Designing a minibinder against a DUF7793 domain-containing protein

The surface that our binder covered had two distinct parts. One was helical and largely hydrophobic, rich in leucine and phenylalanine. The other was made of loops, where aromatic rings sat among asparagine, serine and aspartate. Both belonged to the target, a DUF7793 domain-containing protein from a Bacteroidota bacterium.

This was the target's sequence: MAIIITEIKLHHSTFILYSNTILEIYLNDNCFYTMTECVDIEIAIEKLRKQSELRVILIAGLYSDSDAEARQFAASDKIFKNIIAMAMVTRSLAQDLLGNFIIAFDKPSKPAKVFHSREKAMDWILKT

And this was the 79-residue minibinder we started from: KSSSKEKEFKLSLAKLVLDALDYLADKLKKVSPSDRKSIRIDYYDKLDKEVKKAYIKFLKDNGDDDDDDDIDFDFSADD

Co-folded model of the target and the binder:
């Protein structure tokens, strides 16, 4: 049985850690993500995971965007070295296409996949 | 055949989307913070419509299927 253990709320993103080591990251709507936001997210993941590797579900914000450096960092080993897998839940066709492209070409070191619904993302992340 | 052609189409479309979003990011740096939200929404909505239109046209040209439920951006096909 999974229950919420910890919640961290930043001005751009909200983090919810569950007892089964699933971390949900909710990216705010209409936010633009740069390396500044990426560093905040990395620090939050490190704080929340302690000694564990986490399964991450990343929920995209509506109309959220990022610069090229932030996109590359999000797929990098700085993020992926301490997680088991990442599922990204998209809110638009552009996000869907971009997320799939980043995974295919930046090749994160752990499994990563794009979904249109949180439910399907949860089903996949638990099996991975 | 069709899976290779579809993968090549998705690649070209993804590069277009990346270029468009990079253009938007650079443009937004030059506008006041108060204007960025509306400009982002407008541009993103237009981009999403163009992506949908392009993909549906591709499906029609290559499969006689114009249903947007068939849109799939997964690059992991085994071709």
């Amino acid at each position: 049985m999974a229950i919420i253990i910890t919640e961290i709320k930043l001005h751009h993103s909200t983090f919810i850690l569950y007892s089964n080591t699933i971390l949900e990251i909710y990216l705010n709507d209409n936010c633009f993500y740069t390396m500044t936001e990426c560093v905040d997210i990395e620090i939050a993941i490190e704080k929340l995971r302690k000694q564990s590797e986490l399964r991450v579900i990343l929920i995209a914000g509506l109309y959220s965007d990022s610069d090229a450096e932030a996109r590359q960092f999000a797929a990098s080993d700085k993020i992926f070295k301490n997680i088991i897998a990442m599922a990204m839940v998209t809110r638009s066709l552009a996000q869907d296409l971009l997320g799939n492209f980043i995974i295919a070409f930046d090749k994160p070191s752990k499994p990563a996949k794009v979904f249109h619904s949180r439910e399907k993302a949860m089903d996949w992340i638990l099996k991975t | 055949k069709s899976s290779s052609k579809e993968k090549e189409f998705k690649l070209s479309l993804a590069k277009l989307v990346l270029d468009a979003l990079d253009y938007l990011a650079d443009k937004l740096k030059k506008v006041s913070p108060s204007d960025r939200k509306s400009i982002r929404i407008d541009y993103y909505d237009k981009l999403d419509k163009e992506v949908k239109k392009a993909y549906i046209k591709f499906l029609k040209d290559n499969g006689d299927d114009d249903d947007d439920d068939d849109i799939d951006f997964d690059f992991s096909a085994d071709d």

Every structure and binding effect I describe was predicted by computer, and none was measured in a laboratory.

The binder met the target with its first two helices and a loop near its C-terminus. In each round, a script made one or two swaps in the current lead, meaning the best design up to that point.

Round 1. We began with p.Leu47Ala, in the binder's second helix, where the leucine only grazed the target's Ala94. Compared with the starting design, this swap produced far looser predicted binding. No reliable placement on the target emerged. So slight a contact hardly explained the loss, and the leucine may instead have been supporting the binder's own fold.

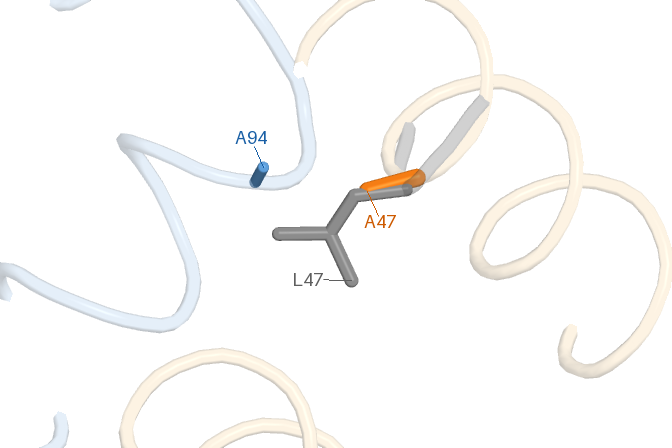
The binder swap p.Leu47Ala is shown beside target Ala94, with the old side chain in gray, the new one in orange and the target in blue. The close-ups each come from a single predicted structure, whose polar contacts are dashed; the description keeps to bonds found in a majority of the models.

Round 2. The swap p.Ala14Pro changed a first-helix alanine that nestled against the target's Leu97 and Phe101. When it was introduced, the modelled complex was far weaker, and the binder's position became uncertain. Proline lacks the backbone hydrogen that a helix relies on, so it probably distorted this one just where it met the target.

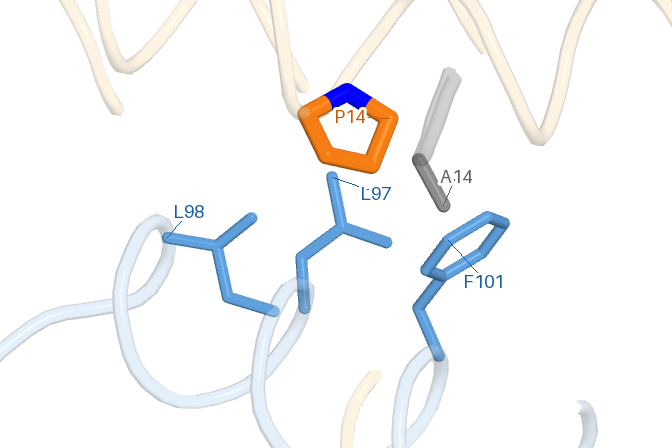
Here p.Ala14Pro appears with target Leu97, Leu98 and Phe101.

Round 3. Next, p.Leu18Phe came together with p.Phe73Ile. The first-helix leucine had touched target Arg71, Leu98 and Phe101, while the loop phenylalanine had lain across target Leu93, Asp96, Leu97 and Asn100. In terms of predicted binding, the pair was a long step backward from the current lead. There was no trustworthy complex to inspect, and this round alone could not separate the two swaps.

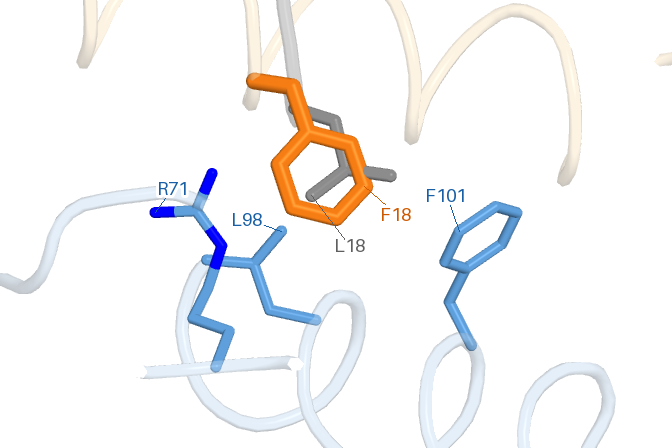
The swap p.Leu18Phe is drawn with target Arg71, Leu98 and Phe101.

Round 4. This round combined p.Leu11Val and p.Tyr44Arg. The leucine, in the first helix, had rested on target Phe101 and Phe105, and the tyrosine, in the second, on target Tyr63. Judged against the current lead, the variant's predicted hold was firmer, and both swaps were carried forward. The valine kept Phe101, while the arginine stayed on Tyr63 and formed a salt bridge with target Asp65, as did the binder's Arg40. Positive charge beside that acidic loop plausibly helped, although neither swap was tested alone.

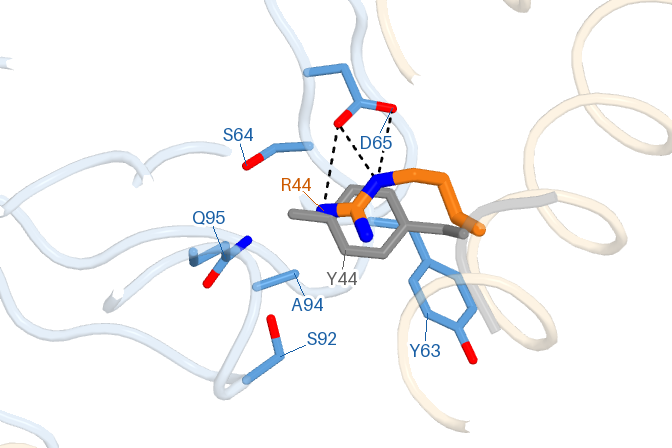
This view shows p.Tyr44Arg with target residues including Tyr63, Ser64 and Asp65.

Round 5. Then came p.Leu18Glu with p.Asp45Glu. The leucine had been touching target Leu98 and Phe101, and the second-helix aspartate had hydrogen-bonded to target Tyr63. Compared with the current lead, the pair produced about equivalent computed binding and was not kept. The binder's Glu18 exchanged hydrophobic packing for a salt bridge with target Arg71, and its Glu45 leaned on Tyr63 without the hydrogen bond. Gains and losses may have cancelled.

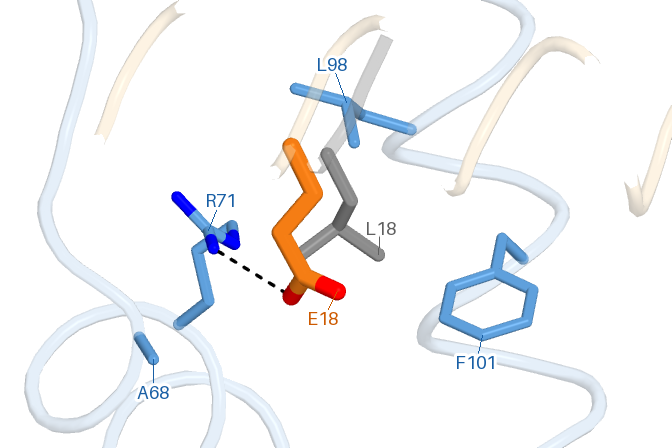
The swap p.Leu18Glu appears with target Ala68, Arg71, Leu98 and Phe101.

Round 6. The swap p.Ile41Lys replaced a second-helix isoleucine that sat against target Asn30 and Tyr63. When it went in, the predicted complex was far tighter, and this became the current lead. The lysine itself touched only Tyr63. Elsewhere, binder Arg44 gained a hydrogen bond to the Tyr63 backbone, and binder Leu21 and Phe75 regained contact with target Asp65 and Leu97, respectively. Notice that the salt bridges from binder Arg40 and Arg44 to Asp65 disappeared. A flexible, polar side chain perhaps let the helix settle better against the loops, but the contacts did not fully explain so large a gain.

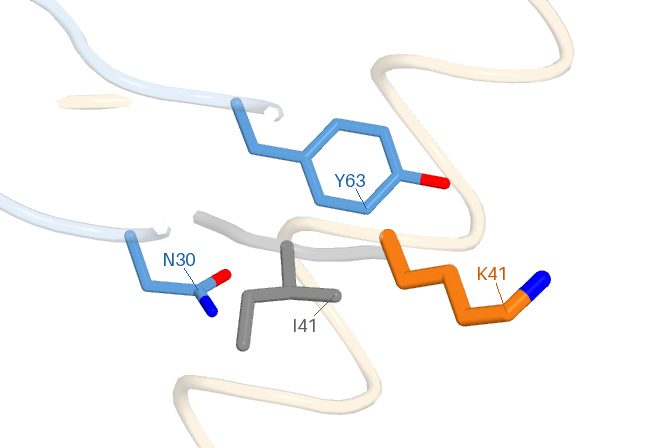
Here p.Ile41Lys is seen beside target Asn30 and Tyr63.

Round 7. The next pair was p.Arg40Met and p.Asp79His. The second-helix arginine had lain against target Asn30 and Tyr63 and hydrogen-bonded to the Asn30 backbone, whereas the terminal aspartate had no lasting contact. For predicted binding, this was a large step backward. The methionine touched target Asn30, Cys31, Phe32, Ser64 and Asp65, and the histidine found no steady partner. However, the hydrogen bond to Asn30 was gone, as was the one from binder Arg44 to the Tyr63 backbone. Those bonds may have mattered more than the added packing, though I could not rule out the histidine.

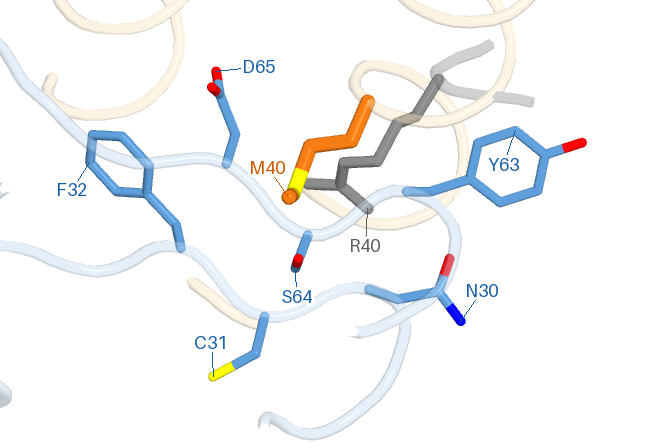
This close-up shows p.Arg40Met with target residues including Asn30, Phe32, Tyr63 and Asp65.

Round 8. Both p.Ala14Val and p.Leu21Arg fell in the first helix, where the alanine had met target Leu97 and Phe101 and the leucine had met target Asp65. Judged against the current lead, this variant's modelled hold was far looser. The valine kept the alanine's partners, but binder Val11 and Leu13 lost contact with Phe101 and Leu97, respectively. The arginine reached target Leu98 and formed a salt bridge with Asp65, yet came close to the target's positive Arg71. Crowding by the valine, charge repulsion or both could have been responsible.

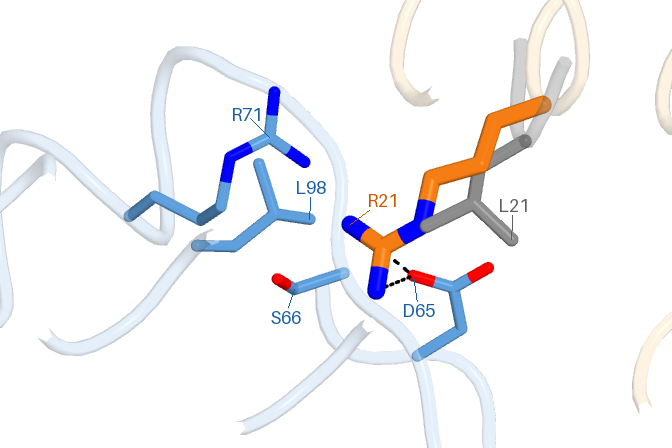
The swap p.Leu21Arg is drawn with target Asp65, Ser66, Arg71 and Leu98.

Round 9. With p.Val11Ile we returned to the first-helix valine, which by then touched target Phe101 and Phe105. Compared with the current lead, the swap produced much the same predicted binding, so valine stayed. Isoleucine reached the same rings, suggesting that its extra carbon had little to add.

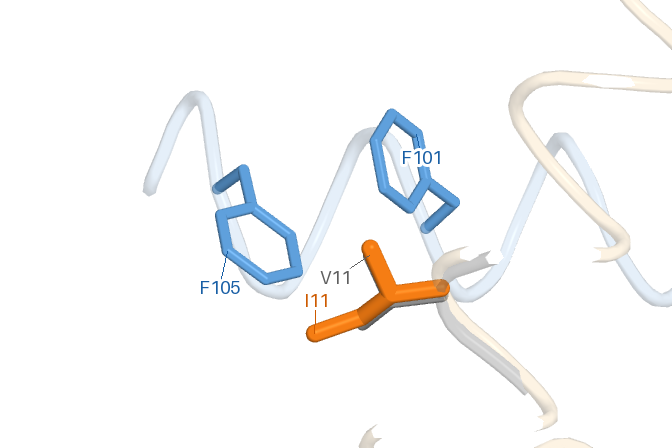
Here p.Val11Ile appears beside target Phe101 and Phe105.

Round 10. Now p.Leu18Phe appeared alone, replacing a leucine that rested on target Leu98. When it was introduced, the computed complex was essentially no different in strength, and the lead was unchanged. The ring added contacts with target Arg71 and Phe101 to no evident benefit. This cast suspicion on p.Phe73Ile in round 3, although the surrounding design had changed since then.

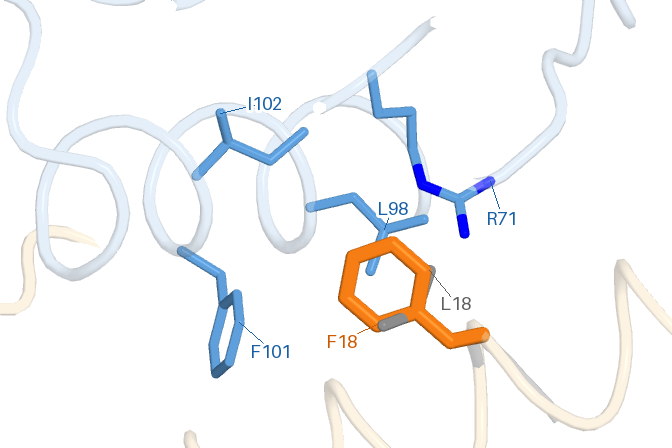
This view shows p.Leu18Phe with target Arg71, Leu98, Phe101 and Ile102.

Round 11. The swap p.Asp48Ala changed a second-helix aspartate that hydrogen-bonded to the backbone of target Ala94. In terms of predicted binding, it was a major step backward, leaving no dependable docking arrangement. Ala94 lay near the start of a target helix, where exposed backbone NH groups typically welcome a negative side chain. The aspartate probably capped that helix, which alanine could not do.

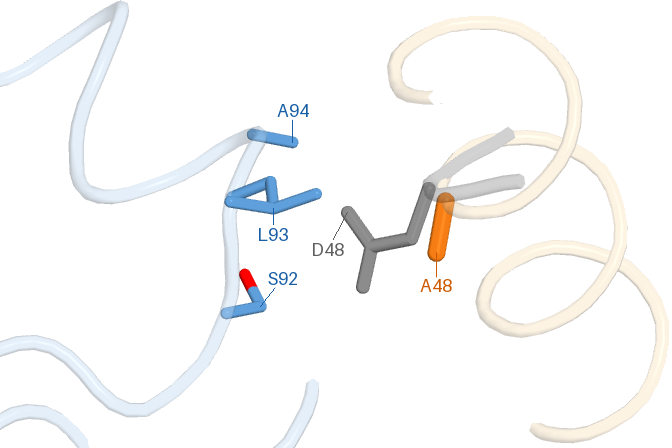
The p.Asp48Ala variant is overlaid on the earlier design's pose, with target Ser92, Leu93 and Ala94.

Round 12. This round paired p.Ala25Arg with p.Asp74Thr. The first-helix alanine had touched target Phe32, and the loop aspartate had just brushed target Asn100. Against the current lead, the variant's predicted hold was firmer, and both swaps were kept. The arginine retained Phe32, formed a salt bridge with target Asp65 and hydrogen-bonded to the backbone of target Ser66, despite lying near target Arg71. The threonine still only skimmed Asn100. That made the arginine the likelier contributor, but no variant isolated it.

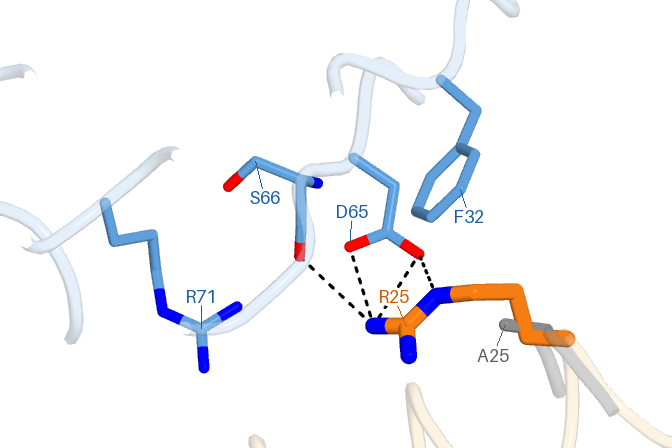
The swap p.Ala25Arg is shown with target Phe32, Asp65, Ser66 and Arg71.

Round 13. Next, p.Asp64Glu lengthened a binder loop residue that had no persistent contact with the target. It produced modelled binding roughly equivalent to the current lead's and was set aside. The glutamate found no stable partner either, so keeping the same charge away from the interface presumably changed little.

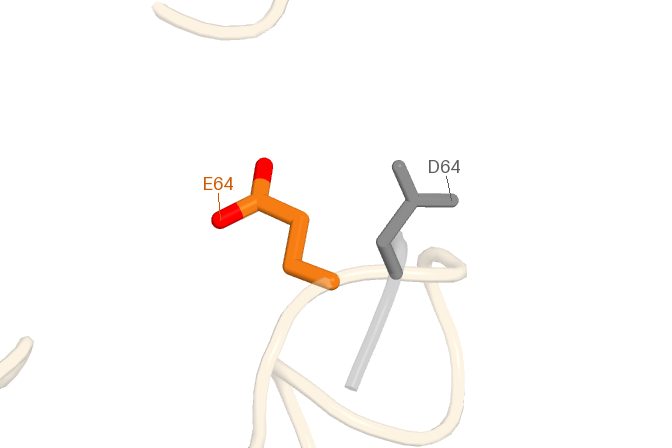
The binder swap p.Asp64Glu is shown with no target residue near enough to draw.

Round 14. The swap p.Leu13Phe replaced a first-helix leucine lying against target Leu97. When it was introduced, the predicted complex was weaker, and leucine stayed. The phenylalanine still touched Leu97, so the contacts offered no explanation, though a rigid ring may have fitted less comfortably.

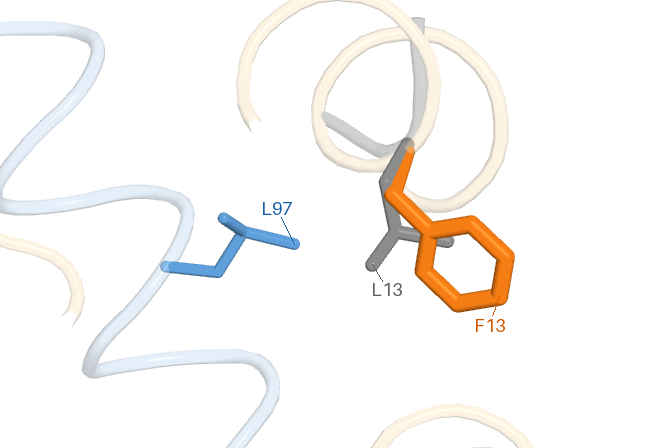
Here p.Leu13Phe is drawn next to target Leu97.

Round 15. With p.Asp48Arg we revisited the aspartate that sat against target Ser92 and hydrogen-bonded to the backbone of target Leu93 and Ala94. In computed binding, this was a big step backward from the current lead, and the binder could not be placed with confidence. Arginine, like alanine, cannot accept those hydrogen bonds with its side chain, which fitted the capping interpretation.

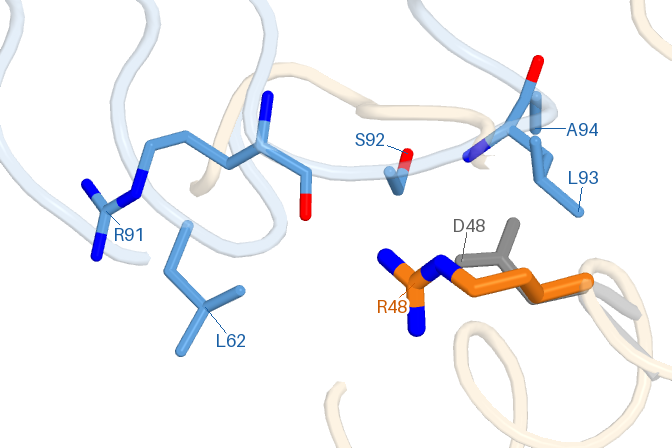
The p.Asp48Arg variant is overlaid on the earlier design's pose, with target residues including Arg91, Ser92, Leu93 and Ala94.

Round 16. Here p.Leu18Ile accompanied p.Asp45Glu. The leucine had touched target Leu98, and the aspartate had both leaned on and hydrogen-bonded to target Tyr63. Judged against the current lead, the variant's predicted hold was neither clearly firmer nor looser, so neither swap was kept. The isoleucine added target Phe101, the glutamate preserved the Tyr63 interactions, and binder Lys37 lost touch with target Asn30. These conservative replacements apparently did much the same jobs as the originals.

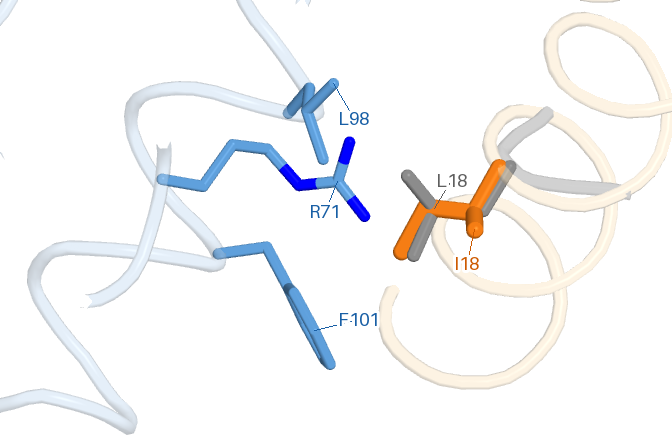
This close-up shows p.Leu18Ile with target Arg71, Leu98 and Phe101.

The best design overall was therefore the one from round 12, carrying p.Leu11Val, p.Ala25Arg, p.Ile41Lys, p.Tyr44Arg and p.Asp74Thr. Its predicted binding was far better than the starting design's, and its interface was modelled with confidence.

This was its sequence: KSSSKEKEFKVSLAKLVLDALDYLRDKLKKVSPSDRKSIRKDYRDKLDKEVKKAYIKFLKDNGDDDDDDDIDFTFSADD

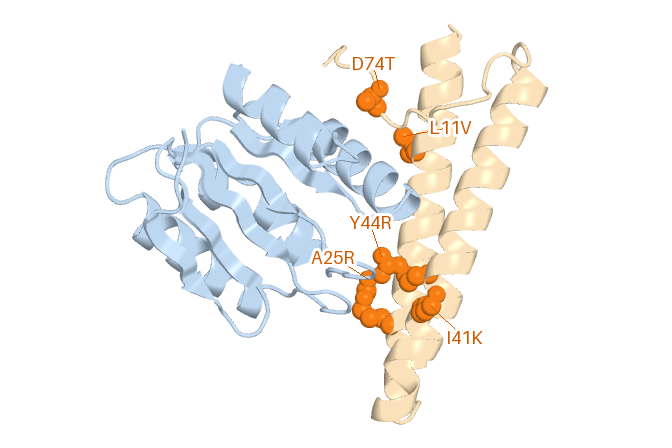
The whole final complex is shown with the target in pale blue, the binder in pale orange and the side chains that differ from the start as orange spheres.

So what did this target want from a binder? Over its hydrophobic Leu97, Leu98, Phe101 and Phe105, the predictions favored an unbroken binder helix with valine or isoleucine at 11, leucine at 13 and a small alanine at 14. The binder's Phe73 and Phe75 lay along the same target helix, though neither was tested alone. Binder position 18 was tolerant, and 45 appeared to accept either acidic residue. The clearest preference was for binder Asp48, accepting hydrogen bonds from the backbone of target Leu93 and Ala94.

Toward the target's loops around Asn30, Tyr63 and Asp65, the predictions favored long, positive side chains on the binder: Arg25, Arg40, Lys41 and Arg44. Only the lysine's benefit was isolated, and extra contacts or salt bridges did not by themselves assure a gain. As for what to avoid in the binder, the predictions argued against proline at 14, phenylalanine at 13, trimming Leu47 to alanine and replacing Asp48. Less certainly, because these came in paired swaps, they also disfavored valine at 14, arginine at 21, methionine at 40 and isoleucine at 73.